Designing a minibinder against an HTH MerR-type domain

The surface we are covering belongs to an HTH MerR-type domain-containing protein from Beijerinckiaceae bacterium RH AL1. It takes in short strands, the loops around them and acidic stretches toward both ends of the chain. Our binder has 77 residues and two helices.

Target: MAIDLLPDEKSIAQTAKEFGVSFRTLRFYESKGLIKPLRIGTSRIYTSDDRVRLKLIATGKRLGFSLAQIHELIGEAAMKSEADESERAAGSSLTELLSKDQIGQQLQIIERQREEIDQSIAELKQILQRDTTSST

Starting binder: MSKKEKKRRKKYRRIARANFRKIKYLGAQLVRIIKNLAKNGGGDPGNRKQFRKNAADVISRMLDHIRKYNKAMRKLA

Here is the predicted structure of the unmutated complex.
């Protein structure tokens, strides 16, 4: 039997649809402590706190941060603020939680990865040119 | 009262109010958990195990918010 949801509450189905993730992904995030839905019986209830965390997860993954790094950022924000997570999160974005140094470090990692890919591409092009020019 | 002290007190009033709202919400969820057990057969051992787990989680979260509320109130004293 379905639980009657309060205005700020979402089901697993509603939450999965909103964030474009599977139920399995939501349960995985819960198992890693990244989100903390409430449980009533076997039903999971996602509140605004969980949706804020999900937004941070989505953004952090898009920028190439590991889930462990994202978990640490969520914990640090809670410690620094001592405020209600909902109030902090209403104005918070990943850029507000990260220092410019942390953003710069992540950018350097991504730029190094791009350089490695470019070097690999150049090497493959060289091989193709040798095969073309040595074919008589 | 200085401008800095007014800003500091506004911060801790906001923290206290937010944590108090969380305590109230979680208390209501504890009631929902109790009602769910009664509705779904509290005599069943599996339902009692799930109830204990869900209730312990809610109580643990309430205690954390109570601690944060009390800390904010001490800073306002």
């Amino acid at each position: 039997m379905a639980i009657d949801l309060l205005p700020d509450e979402k089901s697993i189905a509603q939450t999965a649809k909103e964030f474009g993730v599977s139920f399995r992904t939501l349960r995985f995030y819960e198992s890693k402590g990244l989100i903390k839905p409430l449980r009533i019986g076997t039903s999971r209830i996602y509140t605004s706190d969980d949706r804020v965390r999900l937004k941070l997860i989505a953004t952090g993954k898009r920028l190439g941060f590991s889930l462990a790094q994202i978990h640490e950022l969520i914990g640090e924000a809670a410690m620094k603020s001592e405020a209600d997570e909902s109030e902090r999160a209403a104005g918070s974005s990943l850029t507000e939680l990260l220092s410019k140094d942390q953003i710069g470090q992540q950018l350097q990692i991504i730029e190094r990865q791009r350089e490695e890919i470019d070097q690999s591409i150049a090497e493959l092009k060289q091989i193709l040119q040798r095969d073309t020019t040595s074919s008589t | 009262m200085s401008k800095k002290e007014k800003k500091r007190r506004k911060k801790y009033r906001r923290i206290a109010r937010a944590n108090f709202r969380k305590i109230k919400y979680l208390g209501a969820q504890l009631v929902r958990i109790i009602k769910n057990l009664a509705k779904n057969g509290g005599g069943d051992p599996g339902n009692r195990k799930q109830f204990r787990k869900n209730a312990a989680d809610v109580i643990s979260r309430m205690l954390d918010h109570i601690r944060k509320y009390n800390k904010a109130m001490r800073k306002l004293a």

Every structure and every shift in binding here comes from computation, and none has been checked by measurement. Each variant is compared with the parent, the best design so far, and all swaps are in the binder.

Variant 1. R32K/N54L is predicted to bind far worse, with no reliable placement on the target. In the parent, R32 on helix 1 forms a salt bridge with target E9, hydrogen-bonds to the D4 backbone and rests on I40. N54 on helix 2 hydrogen-bonds to the backbone of target R39 and G41. Lysine offers less hydrogen bonding than arginine, and leucine's side chain offers none, so either swap could be responsible.

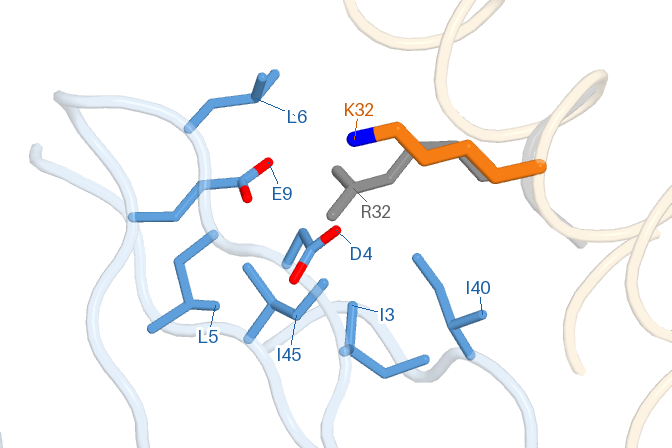
R32K laid onto the parent's pose near target D4, E9 and I40, with the old side chain gray, the new one orange and target residues blue. In every panel, a dashed line is a polar contact in that particular model; only those that persist from model to model count as bonds in the text.

Variant 2. A18E/Y25D is predicted to be strongly deleterious, and the complex becomes uncertain. Both positions are on helix 1. A18 has no steady contact, whereas Y25 hydrogen-bonds to target E9 and lies against L38 and T47. Aspartate would remove the ring and put a negative charge near E9, though A18E may also contribute.

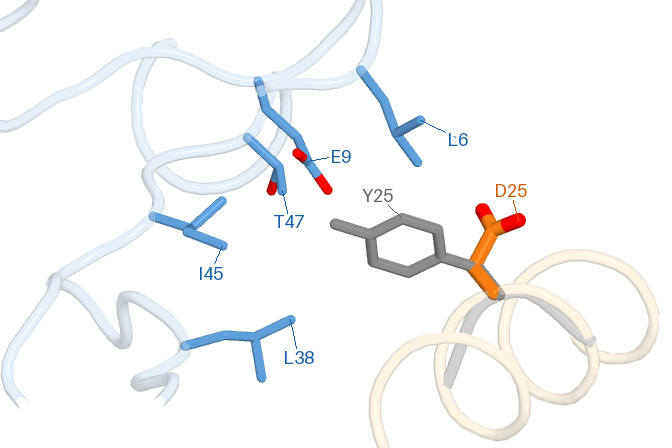
Y25D laid onto the parent's pose near target E9, L38 and T47.

Variant 3. R17K/R21K is predicted to bind better, and becomes the parent. Both swaps keep a positive charge on helix 1, and neither position touches the target consistently, before or after. Binder Y25 gains packing against target E9, but the contacts do not really explain the improvement.

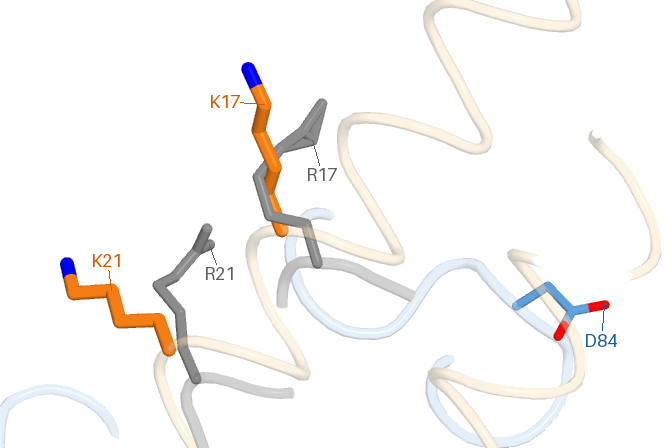
R17K and R21K, shown with target D84.

Variant 4. With I33S, the design is much less likely to bind, by the model, which finds no convincing pose. I33 on helix 1 sits against target I40. Serine is small and polar, so this single swap suggests that the hydrophobic contact matters.

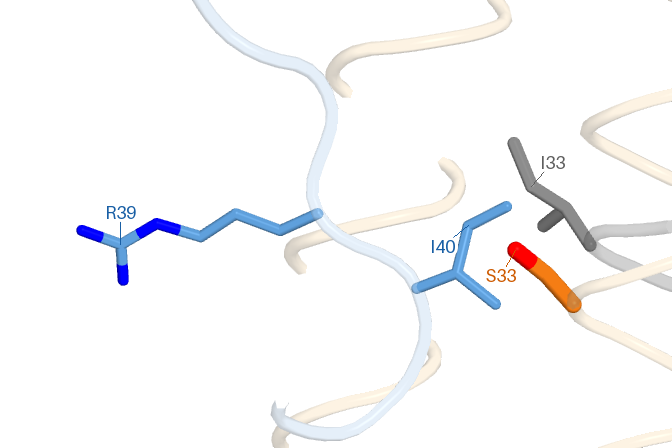
I33S, shown with target R39 and I40.

Variant 5. I33Y/N54D is predicted to bind far worse, without a dependable pose. Tyrosine may be too bulky where isoleucine meets target I40. Aspartate, unlike asparagine, cannot donate a hydrogen bond to the target backbone around R39 and G41. We cannot separate these effects.

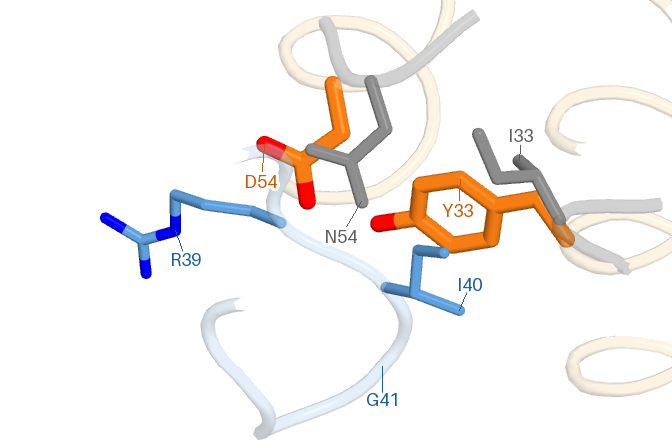
I33Y and N54D, shown with target R39, I40 and G41.

Variant 6. Y25R is predicted to be highly deleterious, leaving the binding mode unresolved. You might expect arginine to pair with target E9. But tyrosine both hydrogen-bonds to E9 and covers L38 and T47, and a flexible, charged chain apparently cannot replace that combination.

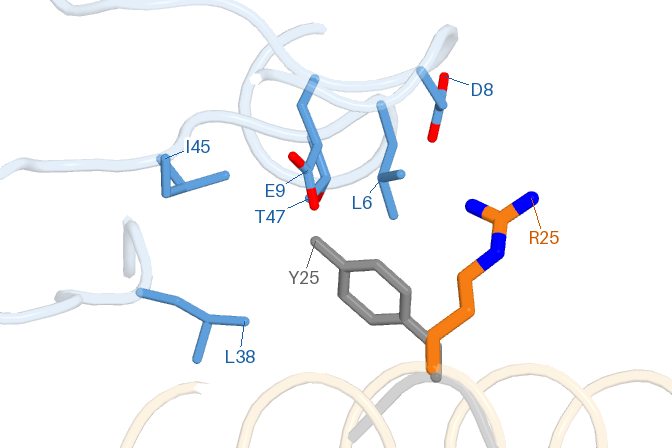
Y25R laid onto the parent's pose near target E9, L38 and T47.

Variant 7. R32I/N54T makes binding much less likely, by the model, and no clear pose emerges. Isoleucine cannot reproduce R32's polar links to target D4 and E9, and threonine may be too short for N54's links to R39 and G41. Again, both positions change together.

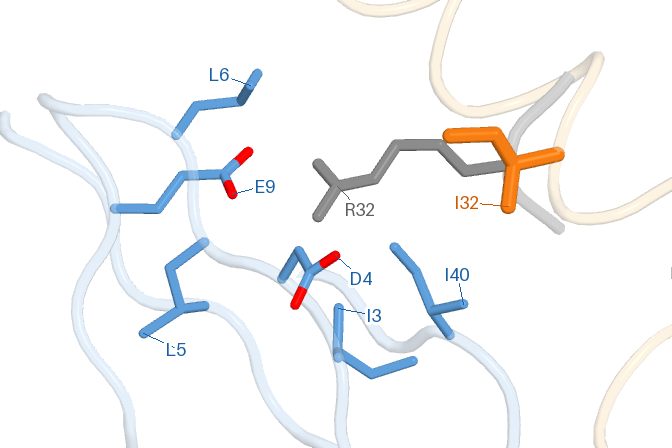
R32I laid onto the parent's pose near target D4, E9 and I40.

Variant 8. A18I/N36D is predicted to bind worse. On helix 1, the new I18 only grazes target D84. D36 still rests on target I40 but loses asparagine's hydrogen bond to the G41 backbone, plausibly because it lacks a donor. Binder Q50 also leaves target G41, and binder K68 leaves E82. Neither swap is tested alone.

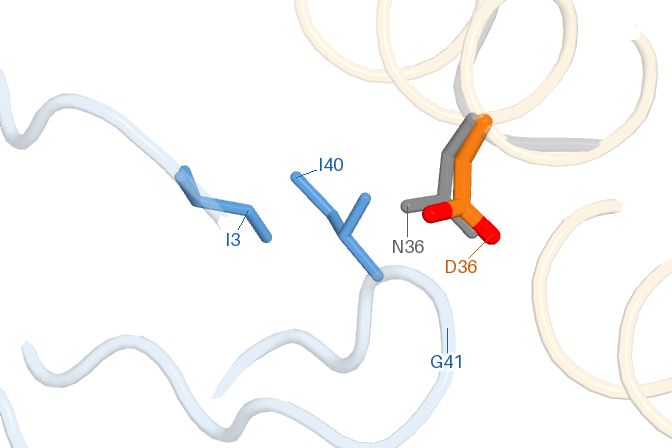
N36D, shown with target I3, I40 and G41.

Variant 9. I15Y/K75R is predicted to be beneficial, and we carry both swaps forward. In the parent, neither position holds a steady contact. Now Y15 on helix 1 lies against target E85 and S86, while R75 on helix 2 packs against E85 and forms a salt bridge with it. Binder K11 gains a hydrogen bond to the target's D84 backbone, Y12 meets E85, and R67 pairs with E82. A broad ring and an arginine seem to suit this acidic stretch, but the credit belongs to the pair.

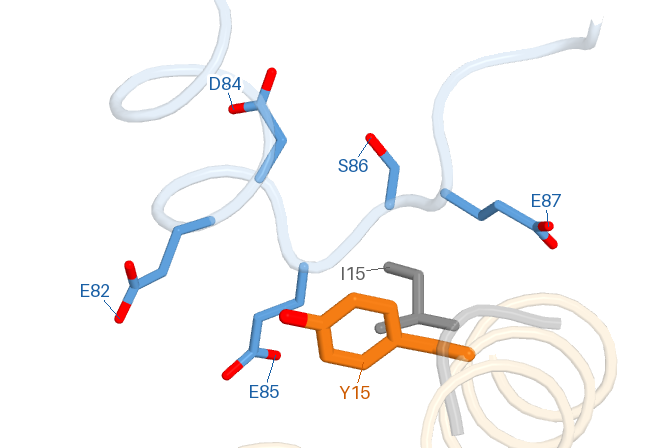
I15Y, shown with target E82, D84, E85, S86 and E87.

Variant 10. Y25T/N54Q is predicted to bind much worse, and its placement is unreliable. Threonine keeps a hydroxyl but lacks tyrosine's reach across target E9, L38 and T47. Glutamine keeps the amide at position 54 but lengthens the side chain, which may disturb the backbone bonds to target R39 and G41.

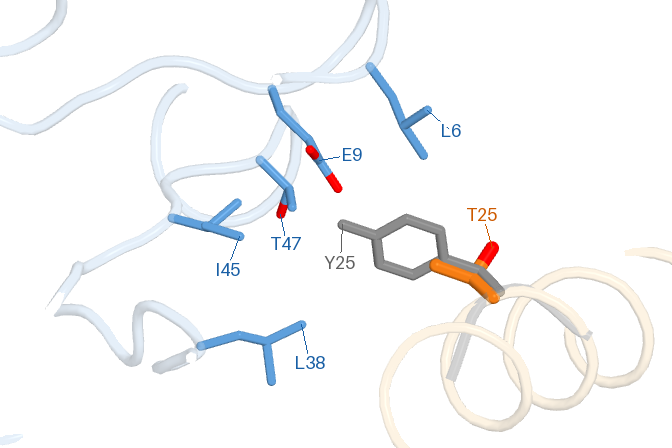
Y25T laid onto the parent's pose near target E9, L38 and T47.

Variant 11. The model makes L26E far less likely to bind and settles on no trustworthy pose. L26 on helix 1 leans on target L38. Glutamate would press a charge against that nonpolar side chain, probably at a high cost in lost hydration.

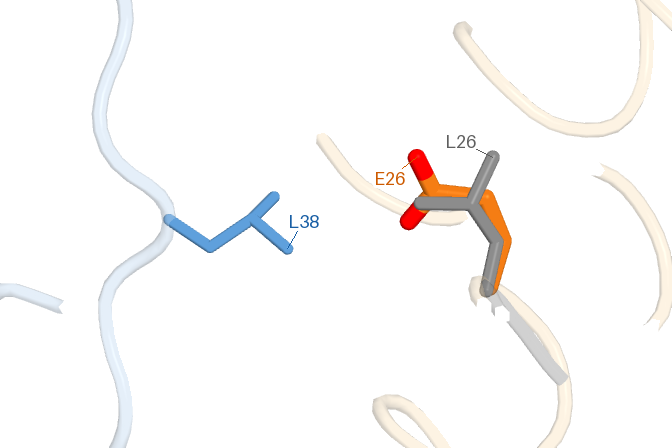
L26E laid onto the parent's pose beside target L38.

Variant 12. N54Q alone is predicted to be deleterious. Glutamine keeps the hydrogen bond to the target's G41 backbone and touches R39 and I40, but loses the bond to the R39 backbone. Binder N36 also slips off I40. Asparagine's shorter reach seems to fit better. The loss is milder than in variant 10, suggesting that Y25T adds harm there.

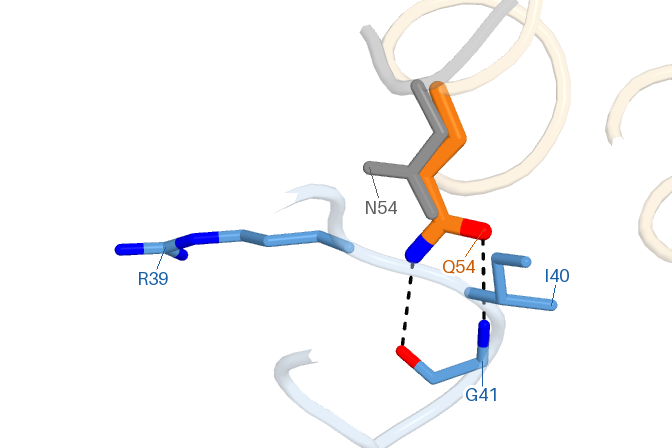
N54Q, shown with target R39, I40 and G41.

Variant 13. K11N/Y25N is predicted to bind far worse, with no well-defined complex. K11 on helix 1 hydrogen-bonds to the target's D84 backbone, which asparagine may not reach. At position 25, asparagine can still make hydrogen bonds but has no ring to lay over target L38 and T47. Either loss could matter.

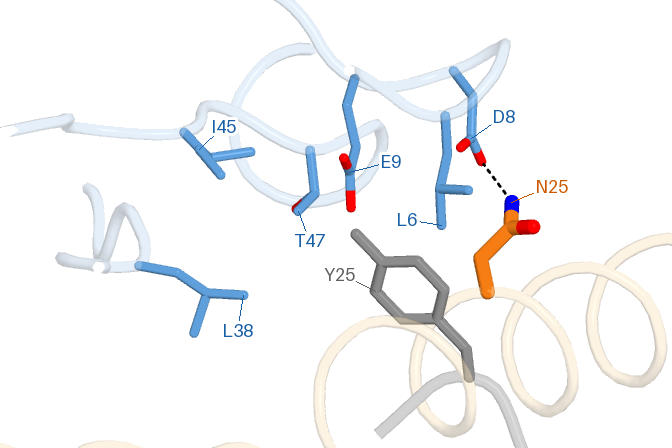
Y25N, shown with target E9, L38 and T47.

Variant 14. R14D/Y25L is much less likely to bind, by the model, and its pose is in doubt. R14 on helix 1 only brushes target E87, but aspartate brings a like charge toward that acidic region. Leucine keeps position 25 hydrophobic while giving up the ring and the hydrogen bond to target E9. The two explanations remain entangled.

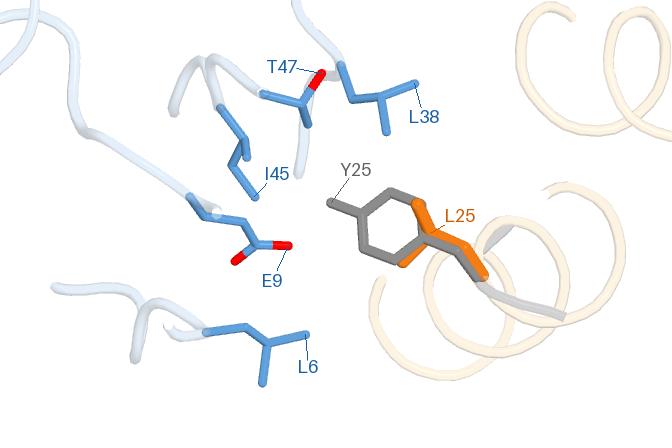
Y25L laid onto the parent's pose near target E9, L38 and T47.

Variant 15. L26M/I33M is predicted to bind worse. M33 still meets target I40, but M26 hardly reaches L38. Binder Q50 and N54 lose their links to target G41, and R75 loses its packing on E85. Flexible methionines may seat helix 1 less precisely than the branched side chains, though we cannot say which swap matters more.

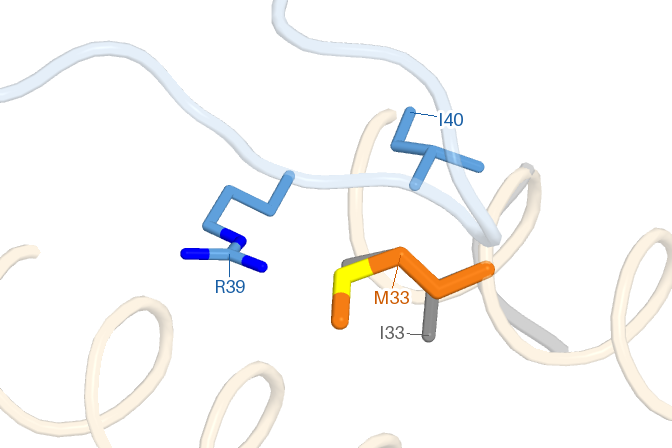
I33M, shown with target R39 and I40.

Variant 16. Q29F is predicted to bind far better, and becomes the parent. Glutamine on helix 1 touches only target L38, whereas phenylalanine spreads across L38, R39, I40 and I45. Binder R32 also gains contact with target L6. The ring probably covers a largely hydrophobic patch on the strands well enough to outweigh the loss of binder N54's hydrogen bond to the R39 backbone.

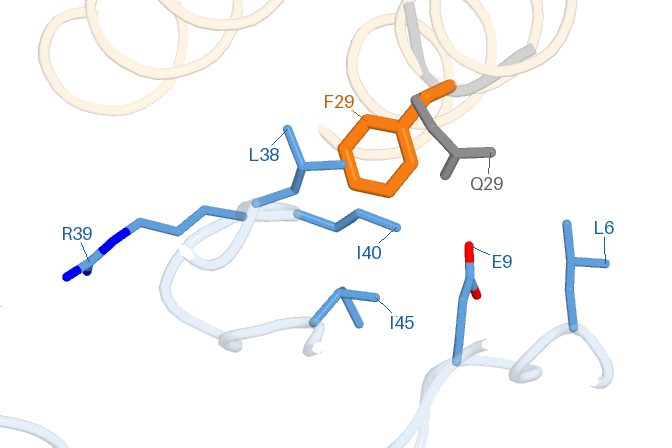
Q29F, shown with target L38, R39, I40 and I45.

Our best design therefore carries I15Y/R17K/R21K/Q29F/K75R. It is predicted to bind far better than the starting binder, with a confidently modelled interface.

Final binder: MSKKEKKRRKKYRRYAKANFKKIKYLGAFLVRIIKNLAKNGGGDPGNRKQFRKNAADVISRMLDHIRKYNKAMRRLA

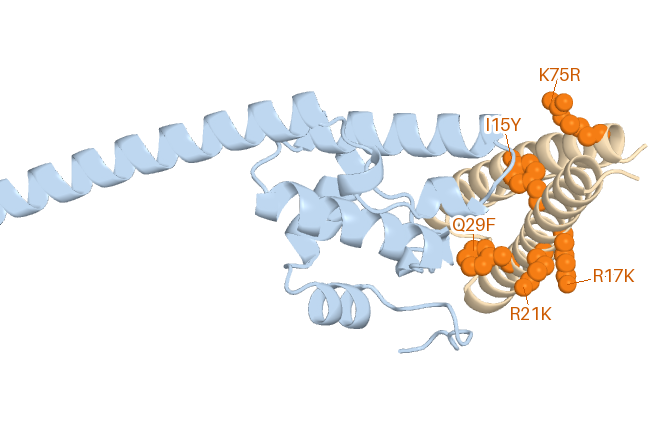
The final complex, with the target pale blue, the binder pale orange and side chains that differ from the start as orange spheres.

So what does this target want? The predictions favor hydrophobic cover for its strand residues L38, I40 and I45, supplied by an aromatic ring at binder position 29 and branched side chains at 26 and 33. Around that core, they favor tyrosine at 25 and asparagine at 54, whose amide bonds to the target's G41 backbone. R32, paired with target E9, and N36, beside I40, also look worth keeping, although neither is changed alone. For the acidic stretch from target E82 to E87, the predictions favor aromatic and basic partners, such as binder Y15 and R75 together. They argue against charged or small polar side chains in the hydrophobic core, lengthening N54 or replacing Y25. Every variant that adds an acidic residue is also predicted to bind worse, though most include a second swap.